Our target was an Htaa domain-containing protein from Arthrobacter.

Target sequence: MGAGILWPIKTSLTAYIESLDDGRIDVKEPAERRPEGFWFPLREGEAASGSGGSMEFAGSVRLSGHWGMLDVEFQDPRVDFDDAGAVLLIRERGGSNQERFVAISRLTRQPETSTGAASFATVLTGEGAFLLGGQYPAGTALSPVMLYPAIP

Starting minibinder: SMERMLRRILRELSEENGFTRIQEEYLVYKVLKYMRKNGLENLSSEDLRELAEAFVETVKKMRRHMPGIDN

Predicted starting complex, target first:
């Protein structure tokens, strides 16, 4: 298991999308869909800082349905660590500045797991809530993010 | 302007349907994006309302059928 994050996003939501006549889940390399969720490998050449600043991952997962009323792309996730925990960001789609990232959720470290991964509870920000069509308020829990390999 | 008119229509429809301010802003964003993509530049007030209502009905369907806050 190389370095990366494994993230189901929100399992009930992805199941719902797949139930829609026009529902789509599009996965773009180097991201891949696994039974446990979506894998986003750590971006080469932008390796995590030795001092724990930021980790950038690569690939995208796009969820769409309802004639595009729901249409969100989790592109090139980035995790920024701070004293209280971490923030998950994604690249802003279609903007004039492709280097802009949007903080979509707050990450909180969970107790140690036996899988060799660091587990983070995930809670939507206001920006994340907007990207999901306002169907879930800020503060809504998403599926946990699993970071490989485990960090201290 | 057409954007101002749209915002007024969606303010009314959001209040009628109990949408949050985030949902209202999302609707404005999506309707404007649709209009721009399809070259809809000079809609009458009546046509604009009809379009907005179609988008509102889709949000109502999503709210009714999408999974709740708990996993």
């Amino acid at each position: 298991m190389g370095a990366g994050i494994l993230w189901p996003i929100k399992t009930s939501l992805t199941a719902y999308i797949e139930s829609l006549d026009d529902g789509r889940i599009d996965v773009k390399e180097p991201a891949e869909r696994r039974p446990e969720g979506f894998w986003f490998p750590l971006r080469e050449g932008e390796a995590a800082s030795g001092s724990g600043g930021s980790m950038e991952f690569a690939g995208s997962v796009r969820l769409s349905g309802h004639w595009g009323m729901l249409d969100v792309e989790f592109q090139d996730p980035r995790v920024d660590f701070d004293d209280a925990g971490a923030v998950l960001l994604i690249r802003e789609r279609g903007g004039s500045n492709q280097e802009r990232f949007v903080a979509i959720s707050r990450l909180t470290r969970q107790p140690e797991t036996s899988t060799g991964a660091a587990s983070f509870a995930t809670v939507l920000t206001g920006e994340g809530a907007f990207l999901l069509g306002g169907q879930y308020p800020a503060g809504t829990a998403l599926s946990p993010v699993m970071l490989y390999p485990a960090i201290p | 302007s057409m954007e101002r008119m749209l915002r007024r229509i969606l303010r009314e429809l959001s209040e009628e349907n109990g949408f949050t301010r985030i949902q209202e802003e999302y609707l404005v964003y999506k309707v404007l994006k649709y209009m721009r993509k399809n070259g809809l530049e000079n809609l009458s007030s009546e046509d604009l309302r009809e379009l907005a209502e179609a988008f509102v009905e889709t949000v109502k369907k999503m709210r009714r059928h999408m999974p709740g806050i708990d996993n």

Every structure and every effect on binding that follows was computed, not measured.

## Candidate 1

We began with Q23->V/L27->I/M62->L, and recognition of the target was predicted to deteriorate sharply. On the binder's second helix, V23 still met target G134, while I27 gave up a faint touch on target M69. On the third helix, L62 kept target H66 and M69 but no longer reached Q135. Branched leucine may have fitted less well than flexible methionine, although the three replacements could not be separated. The starting design remained our baseline.

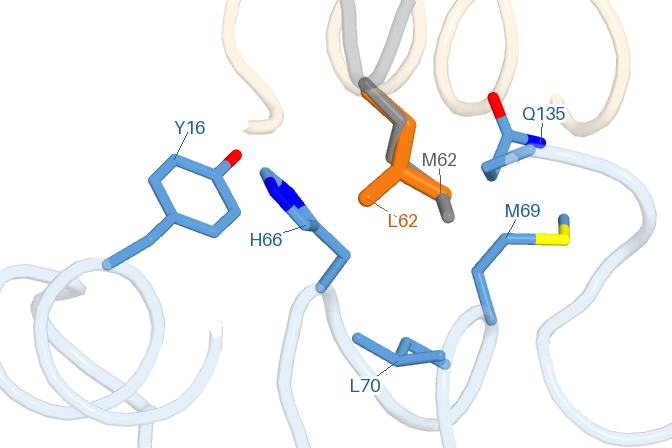
Binder M62->L near target H66, M69 and Q135, with the old side chain gray, the new one orange and target residues blue. The close-ups each come from a single predicted structure, whose polar contacts are dashed; the text counts only contacts that most of the models share.

## Candidate 2

The computed binding call for F55->I/T58->L/M62->S was a large loss. In the baseline, all three positions rested against target M69, and binder T58 and M62 also met target H66. The candidate could not be placed reliably, so we had no new contacts to read. Small, polar serine plausibly removed part of a hydrophobic surface. We kept the baseline.

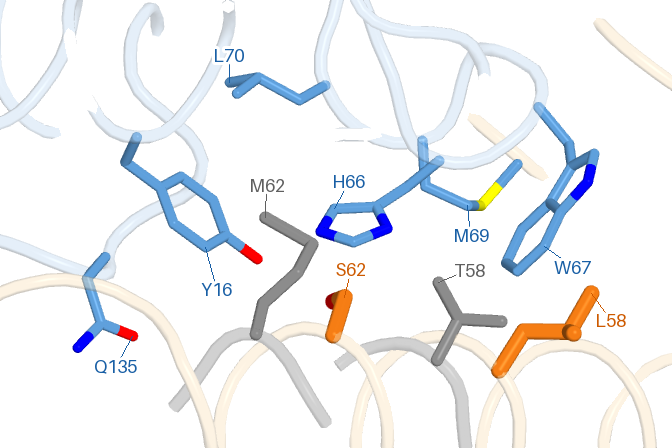
Binder M62->S/T58->L with target H66, W67, M69 and L70.

## Candidate 3

Our calculations indicated that T58->I/H65->G favored complex formation. Binder I58 retained threonine's contacts with target H66 and M69 and added W67, while G65 only grazed target Y16, where histidine had rested. Elsewhere, binder I22, M62 and P67 gained target G134, L70 and L13, respectively. Trading a hydroxyl for more hydrocarbon probably suited the tryptophan and methionine of this target loop, though glycine may also have helped the binder's tail settle. Both replacements entered the baseline.

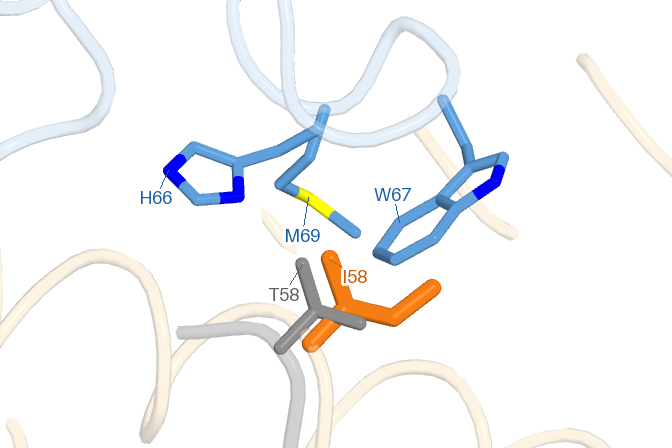
Binder T58->I beside target H66, W67 and M69.

## Candidate 4

With I22->V/K30->R/I58->Y in place, the binder was expected to bind far more loosely. The shorter V22 lost target A129, and the bulkier Y58 lost target H66. R30 hydrogen-bonded to the target backbone at D71, whereas lysine had bonded at G68. Binder K33 also came near target R93, pairing positive charges. Poorer fit and repulsion could both have contributed, and nothing was carried forward.

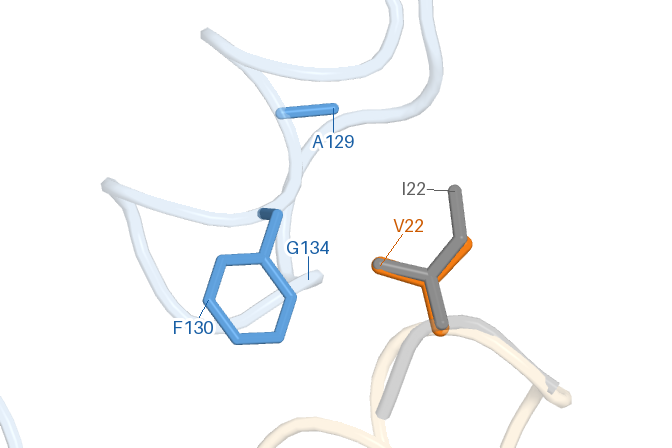
Binder I22->V beside target A129, F130 and G134.

## Candidate 5

In the E25->R/Y29->W/I58->E candidate, the binder's modelled hold on the target was weaker. R25 made fuller contact with target F130 than glutamate had, and W29 stayed against that ring. E58 gained a hydrogen bond to target H66 but lost M69, while binder I22 lost target A129 and G134. A new polar bond apparently did not repay the lost nonpolar contact, and the baseline stood.

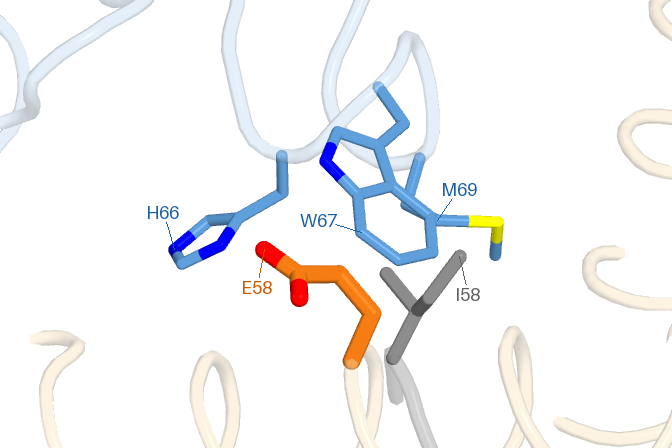
Binder I58->E with target H66, W67 and M69.

## Candidate 6

Next came K30->M/K61->D/I69->Y, for which predicted recognition deteriorated greatly. M30 still lay against target M69, but without lysine's amino group it could not donate the hydrogen bond to the backbone of target G68. Binder position 61 was peripheral before and after, and Y69 only brushed target T140, where isoleucine had sat. The missing bond and looser tail were both plausible causes. We retained the baseline.

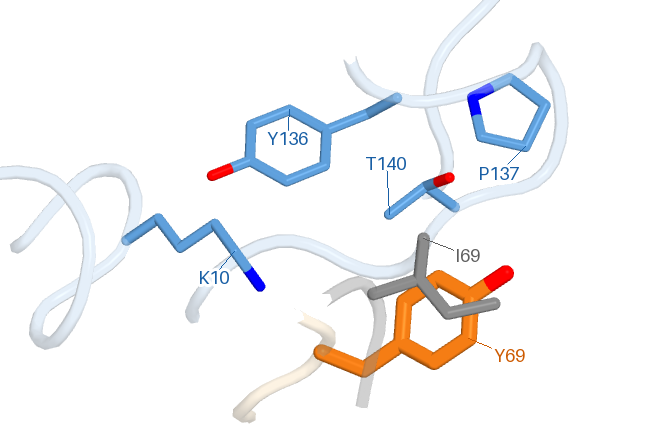
Binder I69->Y near target K10, P137 and T140.

## Candidate 7

For Q23->Y/M62->N/I69->M, the binding prediction was a heavy loss. In the baseline, binder Q23 met target G134, binder I69 met target T140, and binder M62 nestled among target H66, M69 and L70. No trustworthy arrangement emerged for the candidate, which we set aside. Polar asparagine seemed a poor match for that largely nonpolar site, but this remained an inference.

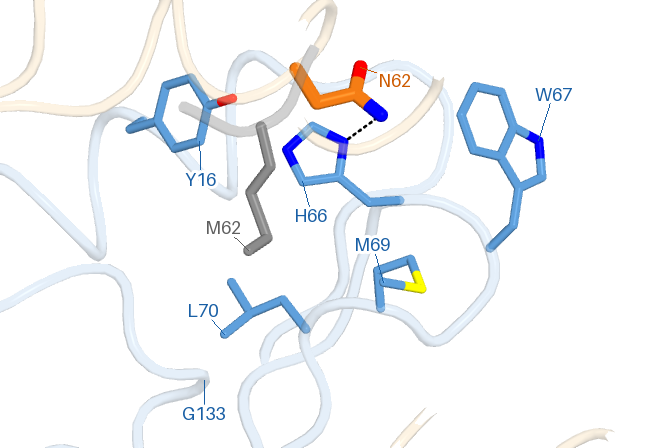
Binder M62->N with target Y16, H66, M69 and L70.

## Candidate 8

By our calculations, F55->V/G68->R strongly disfavored complex formation. V55 still touched target M69, as phenylalanine had. Binder G68, however, had made a backbone hydrogen bond to target K10, which arginine merely skimmed, and neighboring binder I69 lost target T140. Glycine allows backbone angles that other residues resist, so the tail may have needed that freedom. Neither replacement was kept.

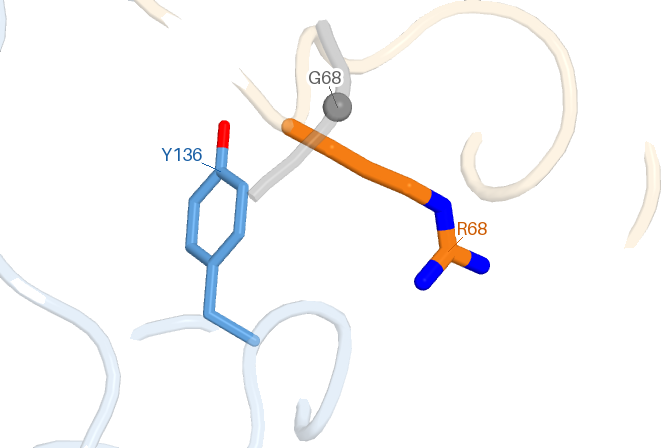
Binder G68->R near target Y136.

## Candidate 9

Once E25->A/Y26->F was introduced, the binder was predicted to bind more loosely. A25 settled against target F130, which glutamate had hardly reached. F26 preserved the ring's contacts with target M69, F130 and G133 but lost tyrosine's hydrogen bond to the M69 backbone. That suggested a role for the hydroxyl, although the alanine prevented a clean test. The baseline stayed.

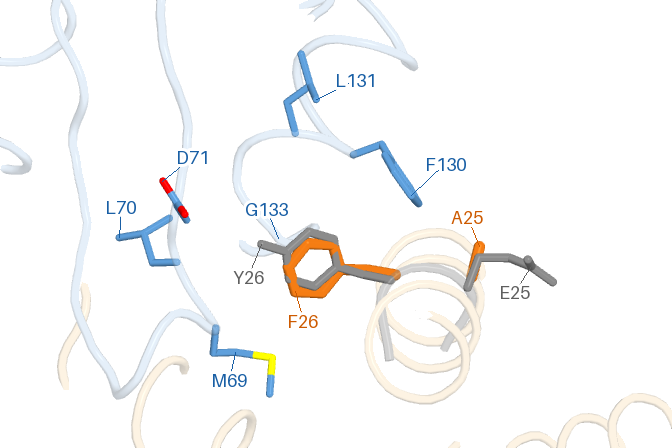
Binder Y26->F/E25->A with target M69, F130 and G133.

## Candidate 10

With I58->V/M62->F, the computed hold on the target was much weaker. V58 kept the same target partners as isoleucine. F62 reached target Y16 and Q135 and retained H66 and L70, but left M69. The rigid ring perhaps could not follow the target loop as methionine did, whatever it gained nearby. We adopted neither replacement.

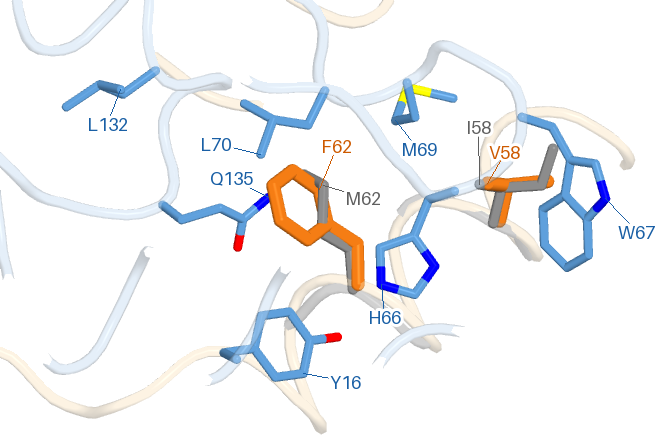
Binder M62->F/I58->V among target Y16, H66, W67, M69 and Q135.

## Candidate 11

Under Q23->M/E25->P, recognition was expected to fall steeply. M23 kept target G134 and added Q135, and position 25 remained at the fringe of target F130. Farther away, binder M62 lost target L70, and binder G68 lost its bond to target K10. The local contacts explained little, but proline lacks a backbone amide hydrogen and may have distorted the second helix. The baseline was unchanged.

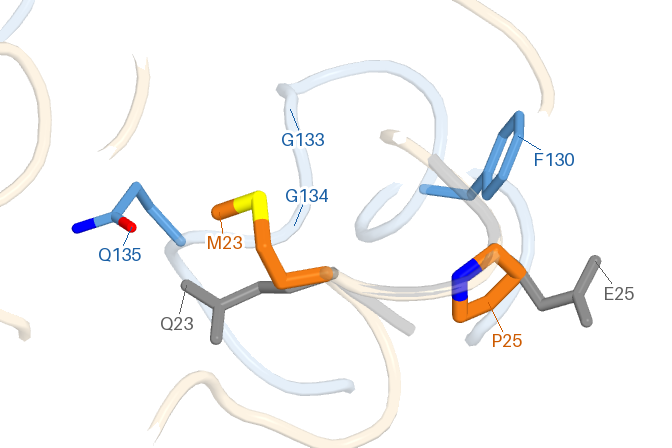
Binder Q23->M/E25->P near target F130, G134 and Q135.

## Candidate 12

The modelled binding verdict on M62->F/N71->E was a large loss. F62 again gave up target M69 while gaining Y16 and Q135. E71 lost the backbone hydrogen bond to target S12, and binder P67, G68 and I69 lost their links to target L13, K10 and T140, respectively. Both the central fit and the tail appeared disturbed, so either replacement could have been responsible. Both were dropped.

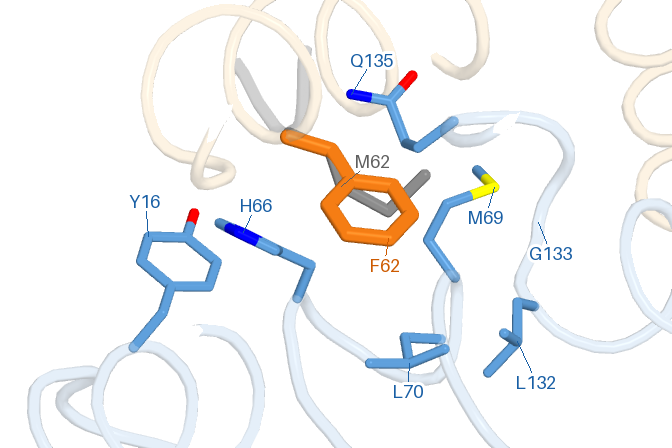
Binder M62->F among target Y16, M69, L70 and Q135.

## Candidate 13

Our calculations found E25->D/F55->M roughly neutral toward complex formation. D25, like glutamate, scarcely met target F130, and M55 took over phenylalanine's contact with target M69. Binder position 55 therefore seemed not to require an aromatic ring. With no clear advantage on offer, we stayed with the baseline.

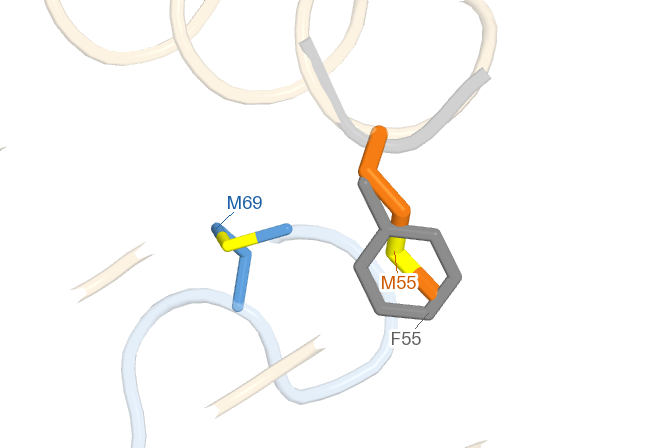
Binder F55->M beside target M69.

## Candidate 14

Carrying I22->F/Y26->L, the binder was predicted to bind much less tightly. F22 kept target A129 and F130 but lost G134, as did binder Q23. L26 retained tyrosine's packing partners without its hydrogen bond to the backbone of target M69. As with phenylalanine at that position, nonpolar contact alone seemed insufficient, though the bulk of F22 may also have mattered. The baseline held.

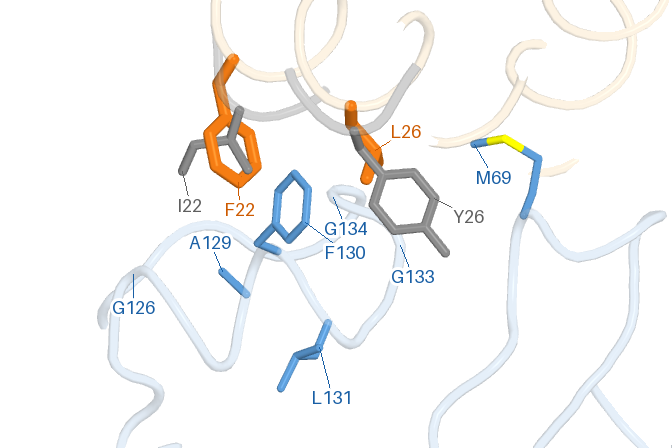
Binder Y26->L/I22->F with target M69, A129, F130 and G134.

## Candidate 15

In the I22->M/F55->H candidate, the predicted hold on the target was stronger. M22 still met target A129, F130 and G134, and H55 still met target M69, so their own contacts did not explain the gain. Nearby, binder Q23 exchanged its contact with target G134 for a hydrogen bond to Q135, and binder Y26 reached target G134. A subtle reseating may have outweighed the approach of binder K33 to the like-charged target R93. This pair joined the baseline.

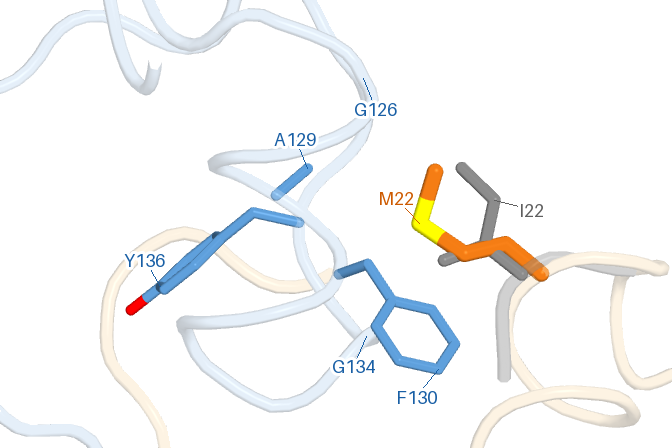
Binder I22->M beside target A129, F130 and G134.

## Candidate 16

When Y26->L/I69->A was made, computed recognition worsened greatly. L26 lost target G134 and, once again, the hydrogen bond to the backbone of target M69. Binder I69 had been lying against target Q135 and Y136; A69 instead made a backbone bond to target K10, and binder N71 regained its bond to target S12. Those gains in the tail apparently could not make up for losing tyrosine, and we kept the baseline.

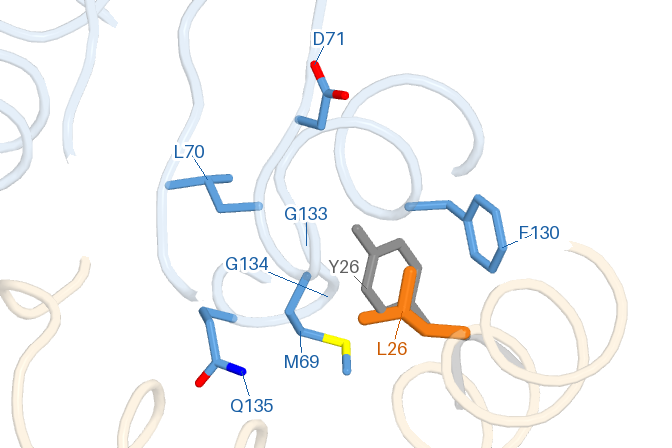
Binder Y26->L near target M69, F130, G133 and G134.

## Candidate 17

The predicted binding call for M62->K/M66->Y was a severe loss. Binder M62 had touched target H66, M69, L70 and Q135, while binder M66 had lain against target Y16, Q135 and Y136. The candidate's placement was too uncertain to interpret. Burying lysine's charge would probably be costly, and tyrosine might have crowded its aromatic neighbors. Neither went forward.

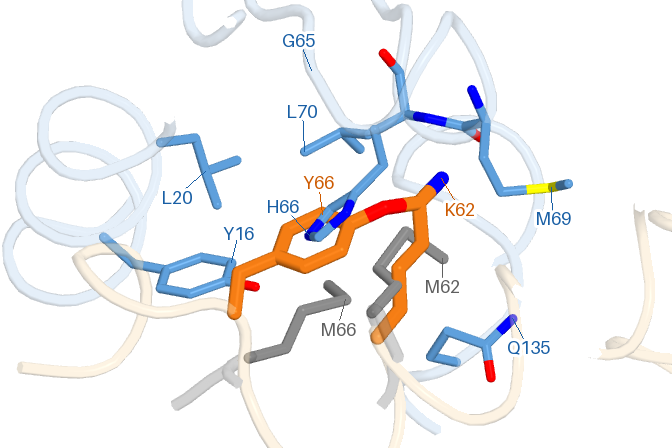
Binder M62->K/M66->Y, laid onto the earlier design's pose, with target Y16, H66, M69 and Q135.

## Candidate 18

The calculations indicated that K33->Q/V59->F/R63->V promoted complex formation. Neutral Q33 made no lasting target contact, removing the positive charge near target R93. F59 presented a larger surface than valine to target M69, which binder L27 now also contacted. V63 stayed against target Q135 but surrendered arginine's hydrogen bond. Reduced repulsion and fuller enclosure of the target methionine were both reasonable explanations, and all three replacements passed into the baseline together.

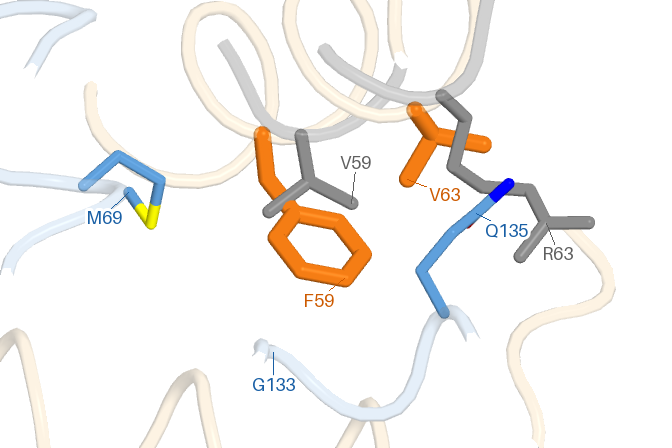
Binder V59->F/R63->V with target M69, G133 and Q135.

## Candidate 19

With G65->L/P67->L installed, the binder was expected to bind far more weakly. L65 leaned on target Y16 more fully than glycine had. L67, however, lost proline's contacts with target S12, L13 and Y16 and its backbone bond to target Y136. Binder G68 released target K10, and binder I69 moved from target T140 to L13 and Y16. Proline's rigid ring had probably organized the tail, and the baseline remained.

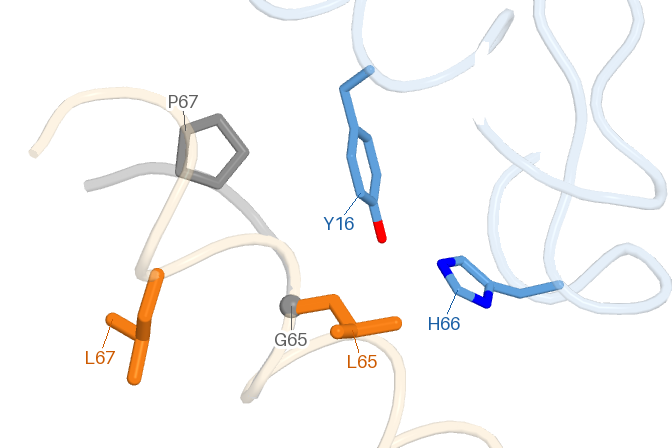
Binder P67->L/G65->L near target Y16 and H66, with the old binder laid onto the new pose.

## What the predictions favored

The best design was candidate 18, predicted to bind far better than the start, with a confidently modelled interface. It carried I22->M/K33->Q/F55->H/T58->I/V59->F/R63->V/H65->G.

Final sequence: SMERMLRRILRELSEENGFTRMQEEYLVYKVLQYMRKNGLENLSSEDLRELAEAHVEIFKKMVRGMPGIDN

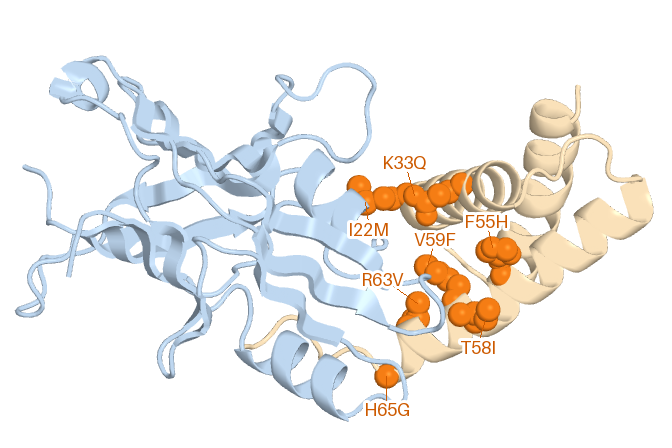
The whole final complex, with the target pale blue, the binder pale orange and side chains that differ from the start as orange spheres.

Because replacements always came in groups, our lessons about single positions were inferences. The predictions favored a largely nonpolar cradle around target M69, with binder I58 also reaching target W67, F59 alongside, and flexible methionine at 62. Binder position 55 accepted phenylalanine, methionine or histidine. On the second helix, they favored methionine or isoleucine at 22 against target F130, with binder Y26 and K30 hydrogen-bonding to the target backbone at M69 and G68. In the binder's tail, they favored keeping M66, P67, G68 and N71, which engaged target Y16, Y136, K10 and S12.

Every candidate that replaced binder M62 or Y26 fared worse. The predictions also argued against glutamate or tyrosine at 58, proline within the second helix, and possibly a positive charge at 33. Above all, they favored snug hydrophobic packing that left the hydrogen bonds to the target's backbone intact.